Side-chain swaps in a minibinder against Gp37

The surface that the binder covers on Gp37, a protein from Moraxellaceae, is mostly loop, bordered by a strand and a helix. The binder is a 68-residue minibinder that meets this patch with two helices. All structures and binding outcomes described here come from computation, and none has been measured.

Target sequence (possibly one domain of the protein): MADSMTLAILASVREKLRQDLPSIEVDLFPDNPASYRFIHPVGAVLIGHQGSDYEMTDDTHAIVQTRKLTFSLTVFGRGVRHDKGAIALLDKVRAVITGFRPKHCNKIHLVSERYLHQDGGAWQYELKVRTETQSVEVCQPDTRPKLVKIHTRQPFDPPNSTLKKKNP

Starting binder sequence: MERIIRELESLAEALQRFGDDLNDRLSAIVRASGGDDEVEDAKDRIMIAHFAAKNAVRNLLEEYRRAQ

Predicted structure:
Amino acid sequence: MADSMTLAILASVREKLRQDLPSIEVDLFPDNPASYRFIHPVGAVLIGHQGSDYEMTDDTHAIVQTRKLTFSLTVFGRGVRHDKGAIALLDKVRAVITGFRPKHCNKIHLVSERYLHQDGGAWQYELKVRTETQSVEVCQPDTRPKLVKIHTRQPFDPPNSTLKKKNP
Amino acid sequence: MERIIRELESLAEALQRFGDDLNDRLSAIVRASGGDDEVEDAKDRIMIAHFAAKNAVRNLLEEYRRAQ
């Protein structure tokens, strides 16, 4: 199991696509993307984390931000306009992924799609999608001090009037 | 269990390397046939079977990882 939240999110997208599109190759981009060879006879989808943008909240007690995660889905096909080609596969990928809720996230929405590259009869399109999750500063559970009743001794003894300060 | 996982990982890597070589050799056979449609269809079936075997190894590996 991946300990990384980001990797867990990517894995859930991968498994959704594998489940619904079993006739193609689906995987994350390898560590060296240039080493990937598209050899599947039908098609492939490679998943990459493009990045995240963060929005501030108005919570003054802790940093809580909406994390907007953007993924690229690179679609590989064996033709472009063919009914089993890259455009047809892109349409299927779009249908599978729109509205899917990855682990820890809101439903995925579409951002953009575009042609990338053609090489040796392999056509590549990018579907860029986005979802949202929360990013929270690391803090200890409920470390707010409870109000300590200030001991207000009454009062035959004025010289002993120093109030205790609370310590956390 | 750790040994089984390492062996399955090694097998998955070997299947990956074999898949590239298999595709190269089958492509050469298709070219030698002059692009014969039946030879090309056979190549596609062989590559699909290769990916099915690779997927089966990957699924078994994931079952062992979940049990750990």

The target's loop presents Arg37, Ile39, His40 and Pro41, with Glu25 on the strand and Arg18 on the helix. Binder helix 1 faces Arg37 and Ile39, while helix 2 runs across Ile39, His40, Pro41 and Glu25 toward Arg18. Every swap is in the binder, and each design is built from and compared with the current lead, initially the starting sequence.

Design 1. Asp20Gln is combined with Phe51His. Asp20, in helix 1, rests against target Arg37, and Phe51, in helix 2, lies on target Glu25, Ile39 and His40. Predicted affinity decreases, and the model cannot place the binder reliably. Losing a negative charge beside an arginine and making a buried-facing ring more polar could each contribute.

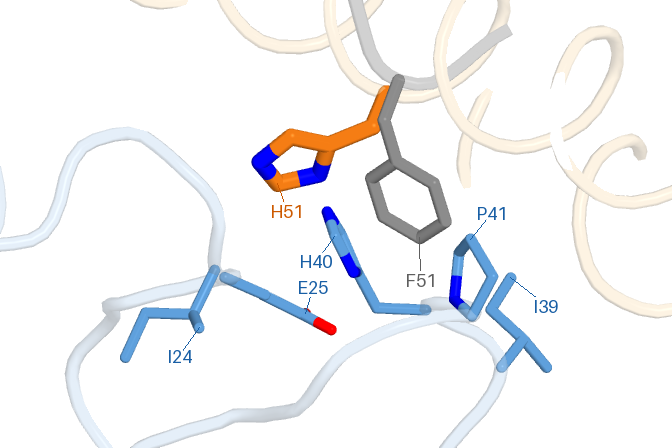
Phe51His near target Glu25, Ile39, His40 and Pro41, with the old side chain gray, the new one orange and target residues blue. Each close-up shows one of several predicted models, with close polar atoms joined by dashes; only those that persist from model to model count as bonds in the text.

Design 2. Asp24Ser alters the helix 1 residue that forms a salt bridge with target Arg37, and Ile48Arg alters a helix 2 residue lying against target Pro41. The result is a large decrease in predicted affinity, with no dependable binding arrangement. Serine cannot supply the charge pair, and arginine brings a charge to a nonpolar contact, so either may be responsible.

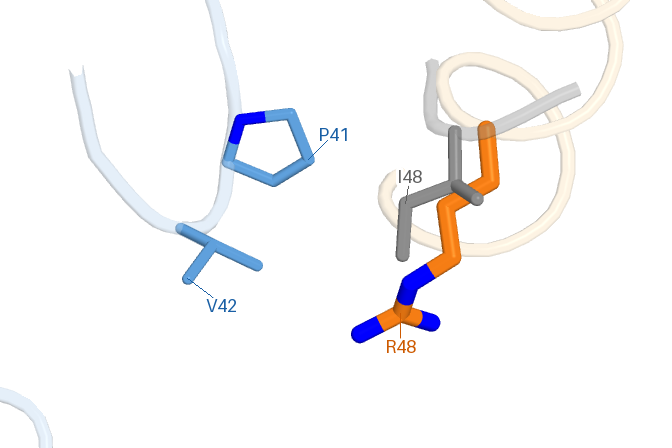
Ile48Arg beside target Pro41 and Val42, with the variant overlaid on the lead's pose.

Design 3. Phe51His is tested alone, replacing the ring that covers target Glu25, Ile39 and His40. Predicted affinity decreases and the binder's position becomes uncertain. This swap is therefore enough to cause a loss in the starting sequence, probably because the smaller, more polar histidine covers the patch less well.

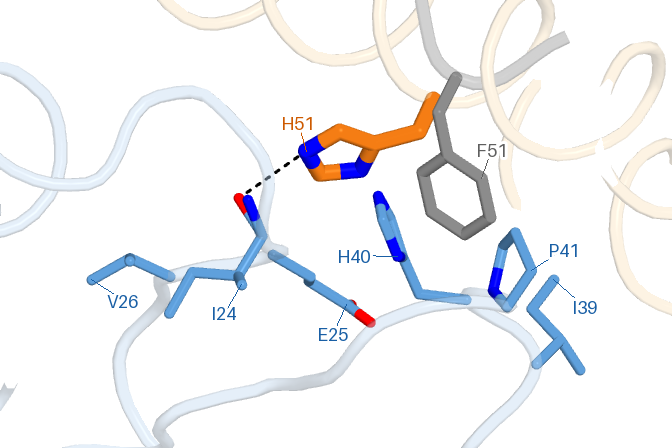
Phe51His among target Ile24, Glu25, Val26, Ile39, His40 and Pro41.

Design 4. Asp24Glu lengthens the acid paired with target Arg37, while Phe51Ser removes the ring from target Glu25, Ile39 and His40. Predicted affinity decreases sharply, and no trustworthy complex emerges. Serine would leave much of the ring's space empty, and glutamate may hold its charge too far out, but the effects cannot be separated.

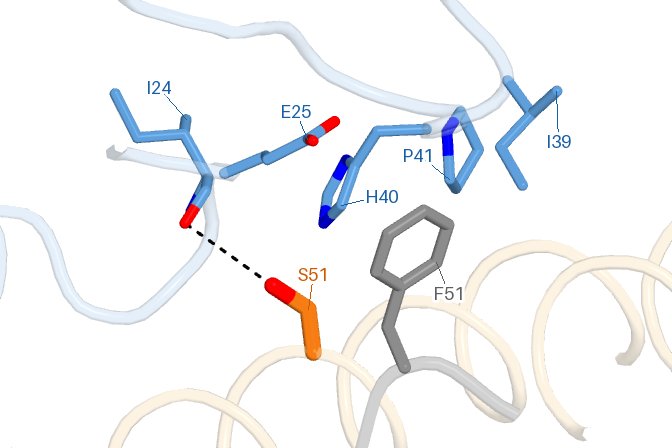
Phe51Ser with target Ile24, Glu25, Ile39, His40 and Pro41.

Design 5. Asp24Glu, again at the salt bridge to target Arg37, is paired with Arg58Tyr in helix 2, where Arg58 sits close to the like charge of target Arg18. A large decrease in predicted affinity follows, and the docking is unresolved. Any relief of repulsion is evidently insufficient. Asp24Glu is shared with design 4, which makes it a suspect without isolating it.

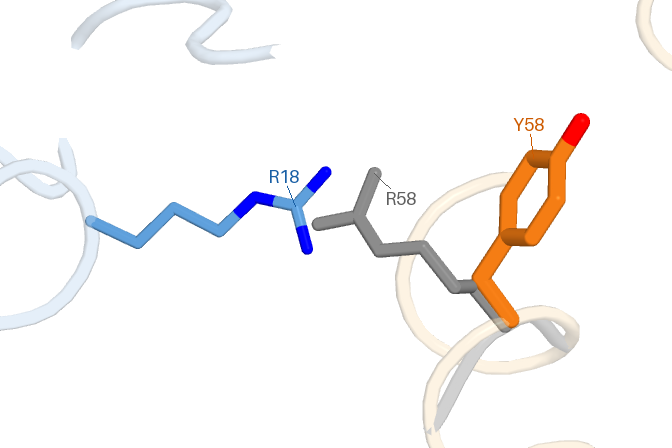
Arg58Tyr beside target Arg18, with the variant superimposed on the lead's pose.

Design 6. Asp20Glu adds one methylene to the acid that rests against target Arg37. Predicted affinity increases, and this design becomes the current lead. Glu20 lies against the same arginine, with no new salt bridge. Its extra reach may allow a closer fit, although the contacts themselves do not explain the gain.

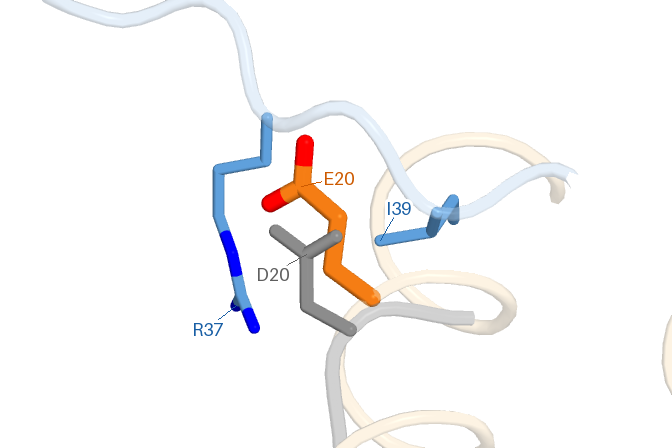
Asp20Glu next to target Arg37 and Ile39.

Design 7. Arg58Trp replaces an arginine that, in the current lead, touches target Arg18 despite their matching charges. Predicted affinity decreases. Trp58 still lies against Arg18 and the repulsion is gone, but the binder shifts on the target. The rigid indole may fit less easily than a flexible arginine, showing that removing a like-charge pair need not help.

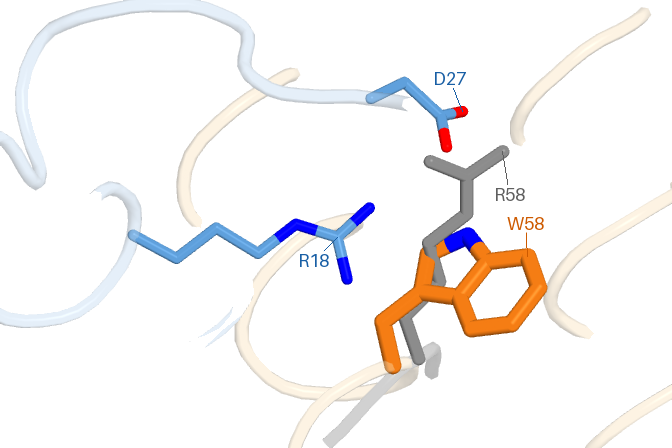
Arg58Trp with target Arg18 and Asp27.

Design 8. Phe51Tyr adds a hydroxyl to the ring on target Glu25, Ile39 and His40, and Arg58Lys changes the basic residue touching target Arg18. Predicted affinity decreases steeply, leaving the binder without a well-defined placement. Both swaps are chemically conservative, and there are no reliable contacts to show which one matters.

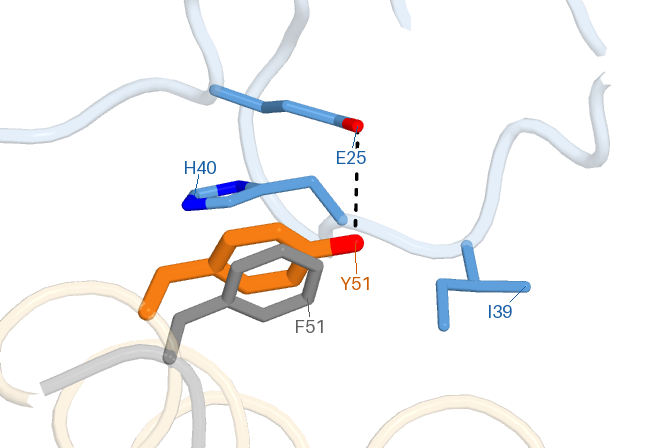
Phe51Tyr against target Glu25, Ile39 and His40.

Design 9. Glu20Asp restores the original acid beside target Arg37, and Arg58Asn puts a short, neutral residue in place of the arginine touching target Arg18. There is a large decrease in predicted affinity, and the modelled complex is unreliable. Undoing the gain of design 6 probably accounts for part of it, and asparagine may also be too short to reach Arg18.

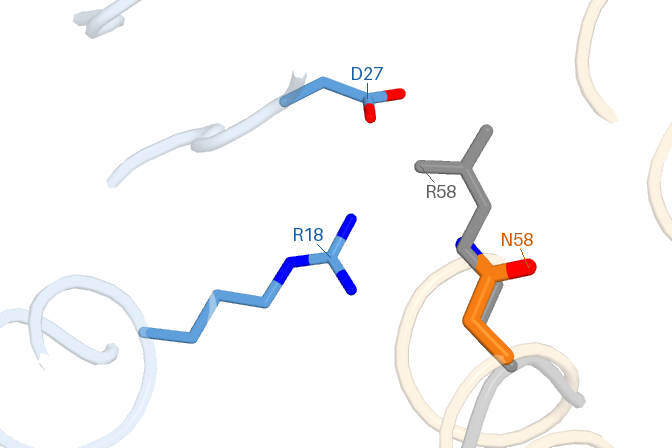
Arg58Asn near target Arg18 and Asp27, with the variant overlaid on the lead's pose.

Design 10. Asn23Phe changes a helix 1 residue lying on target Ile39, and Phe51His again changes the ring on target Glu25, Ile39 and His40. Predicted affinity is essentially unchanged, so the current lead stays. His51 keeps Glu25 and His40 but loses Ile39, while Phe23 covers Ile39 and reaches target Arg78. Since Phe51His alone was unfavorable in design 3, the new ring may compensate, though Glu20 is also present now.

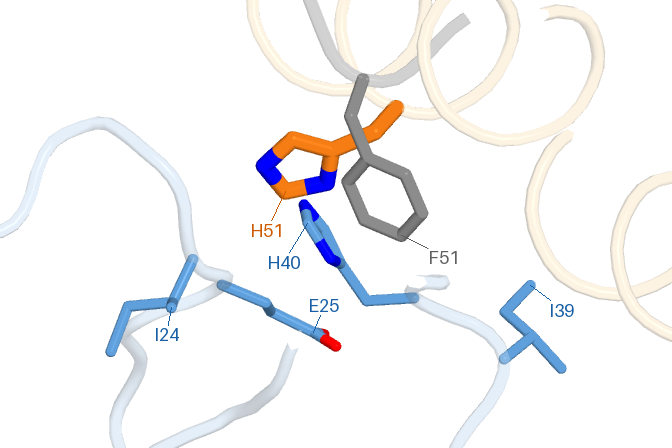
Phe51His with target Ile24, Glu25, Ile39 and His40.

Design 11. Asp24Ala, made alone, trims the salt-bridge partner of target Arg37 to a methyl group. Predicted affinity decreases greatly, and the model no longer settles on a binding mode. Alanine suits a helix well, so the lost charge pair is a likelier cause than a disturbed fold. Asp24 appears to anchor the interface.

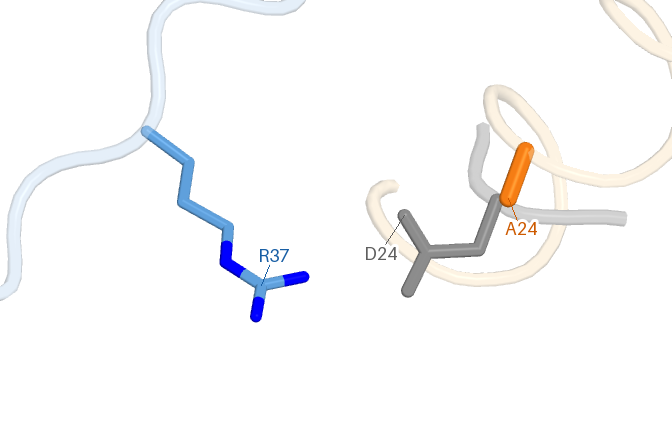
Asp24Ala opposite target Arg37.

Design 12. Glu20Gln neutralizes the residue against target Arg37, and Asp44Gly removes a helix 2 side chain that touches target Pro41. The decrease in predicted affinity is large, and the binder's location is in doubt. Glycine gives up a contact and tends to loosen helices, while glutamine gives up attraction to the arginine. Either could contribute.

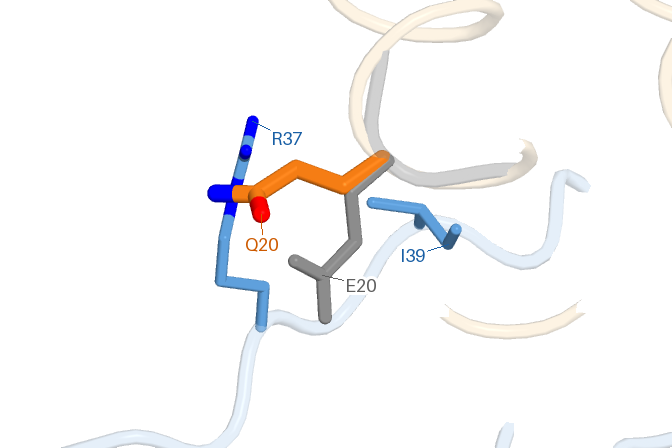
Glu20Gln near target Arg37 and Ile39, with the variant superimposed on the lead's pose.

Design 13. Glu20Tyr, at the contact with target Arg37, is joined by Ile48Met, at the contact with target Pro41. Predicted affinity increases, and both swaps pass into the new current lead. Tyr20 lies on Arg37 and Ile39 and hydrogen-bonds to the backbone of Arg37, while Met48 touches target His40 as well as Pro41. Both cover more of the loop, which plausibly explains their joint gain. Position 20 evidently does not require a negative charge.

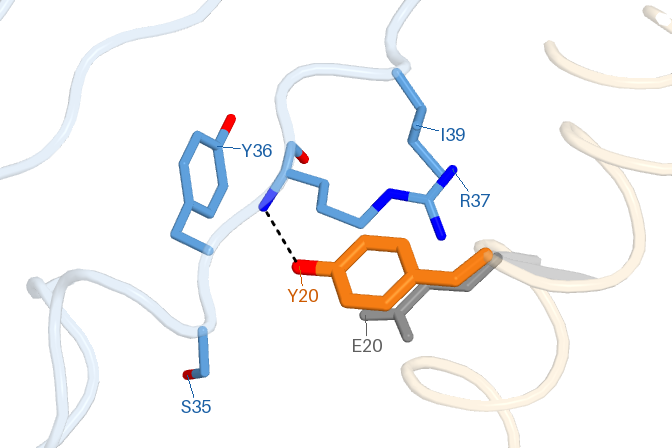
Glu20Tyr with target Ser35, Tyr36, Arg37 and Ile39.

Design 14. Phe51Tyr is tested alone, on a ring that now touches target Pro41 in addition to Glu25, Ile39 and His40. Predicted affinity holds about level, and the current lead keeps Phe51. Tyr51 gains a hydrogen bond to Glu25 but loses the Pro41 contact, and these may cancel. This tolerance casts suspicion on Arg58Lys in design 8, although that design had a different background.

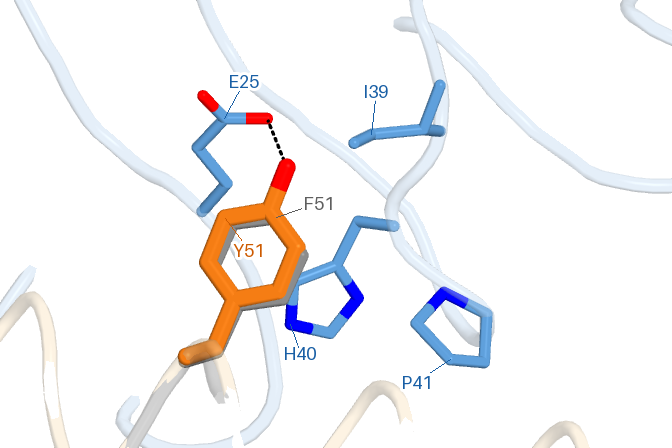
Phe51Tyr among target Glu25, Ile39, His40 and Pro41.

Design 15. Tyr20Arg replaces the ring that lies on target Arg37 and Ile39 and bonds to the Arg37 backbone, and Asn23Gly removes another side chain from Ile39. Predicted affinity decreases markedly, with no credible docked structure. A positive charge facing Arg37, reduced cover of Ile39 and a glycine within the helix are all plausible causes.

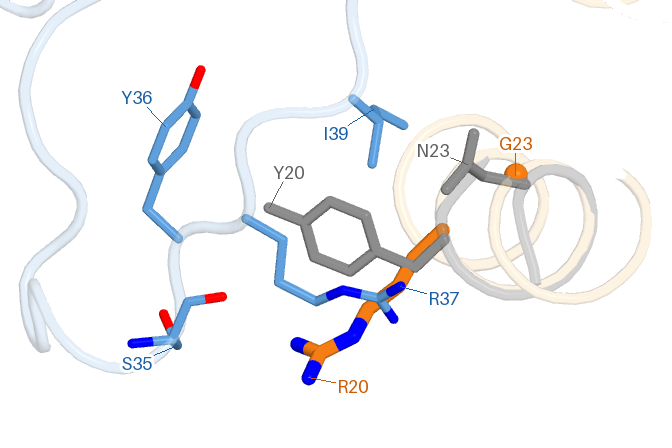
Tyr20Arg and Asn23Gly near target Ser35, Tyr36, Arg37 and Ile39, with the variant overlaid on the lead's pose.

Design 16. Phe51Pro replaces the ring on target Glu25, Ile39, His40 and Pro41, and Arg58Lys changes the residue near target Arg18. Predicted affinity shows a large decrease. Pro51 only grazes His40, while Lys58 forms a salt bridge with target Asp27. Binder Tyr20 and Asn55 gain hydrogen bonds to the target's Ser35 backbone and Arg18, respectively, binder Met48 reaches target Ser23, and binder Glu62 leaves the like charge of target Glu15. These apparent gains probably cannot offset the lost ring and a proline's strain on helix 2, though Lys58 may share the blame.

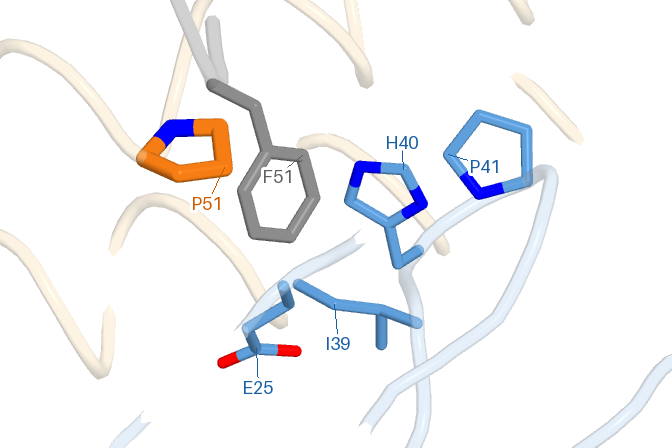
Phe51Pro with target Glu25, Ile39, His40 and Pro41.

Design 17. Asn23Tyr enlarges the residue on target Ile39, and Ala53Ile changes a helix 2 position with no steady target contact. Predicted affinity increases, and the current lead takes on both swaps. Tyr23 stays on Ile39, Ile53 still makes no lasting contact, and binder Glu62 gains a salt bridge with target Arg18. An aromatic ring may cover Ile39 better, in keeping with design 10, but an indirect effect of Ile53 on the helices cannot be excluded.

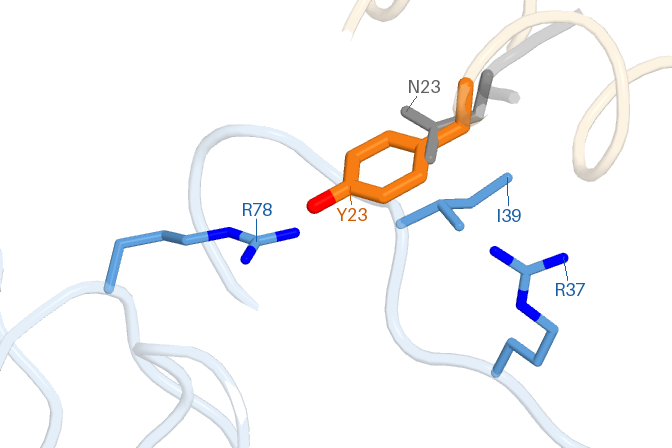
Asn23Tyr near target Arg37, Ile39 and Arg78.

Design 18. Tyr23His changes the ring on target Ile39, and Phe51Leu changes the ring on target Glu25, Ile39 and His40. Predicted affinity decreases by a wide margin. His23 remains on Ile39, whereas Leu51 leaves it and touches target Ser23, Ile24, Glu25 and His40. Binder Met48 gains target Ser23 and Val42, and binder Lys54 pairs with Glu25, but the bridge from binder Glu62 to target Arg18 is lost. Poorer cover of Ile39 and the lost bridge may outweigh the added contacts, with neither swap isolated.

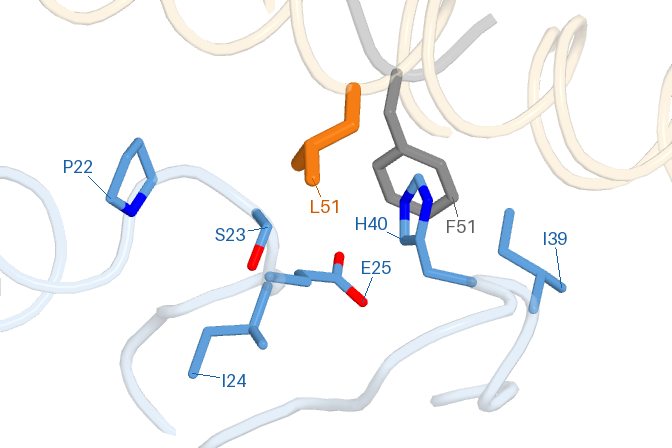
Phe51Leu with target Pro22, Ser23, Ile24, Glu25, Ile39 and His40.

The best design overall is design 17, which carries Asp20Tyr, Asn23Tyr, Ile48Met and Ala53Ile relative to the start. Its predicted affinity is far higher than that of the starting binder, and its interface is modelled with confidence.

Final binder sequence: MERIIRELESLAEALQRFGYDLYDRLSAIVRASGGDDEVEDAKDRIMMAHFAIKNAVRNLLEEYRRAQ

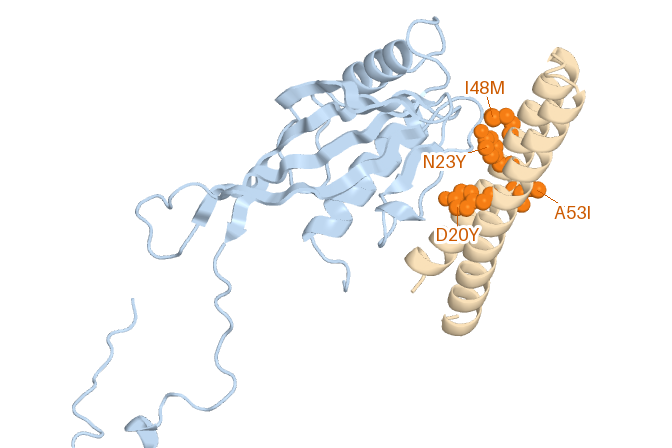
The whole final complex, with the target pale blue, the binder pale orange and side chains that differ from the start as orange spheres.

The predictions favor a binder that holds target Arg37 with an acid and covers the loop from Ile39 to Pro41 with large, mostly nonpolar side chains. On helix 1, they favor aspartate at position 24 for the salt bridge. Tyrosine suits position 20, where the final model has it lying on Arg37 and Ile39 and hydrogen-bonding to the backbone of target Ser35 and Arg37. An aromatic ring at position 23 adds cover over Ile39.

On helix 2, the predictions favor phenylalanine or tyrosine at position 51, over target Glu25, Ile39 and His40, and methionine at 48, over His40 and Pro41. Binder Asp44 and Met47 also touch Pro41, and Met47 reaches Ile39. Binder Glu62 pairs with target Arg14 and Arg18 despite the nearby target Glu15, and no design replacing binder Arg58 improves on its lead. The support for Tyr20, Tyr23, Met48 and Ile53 comes only from paired swaps.

The clearest things to avoid, judged by single swaps, are removing the acid at 24, putting tryptophan at 58 and using histidine at 51 without a compensating change. Paired swaps also argue, less firmly, against nonaromatic residues at 51, arginine at 20 or 48, and glycine or proline within the interface helices.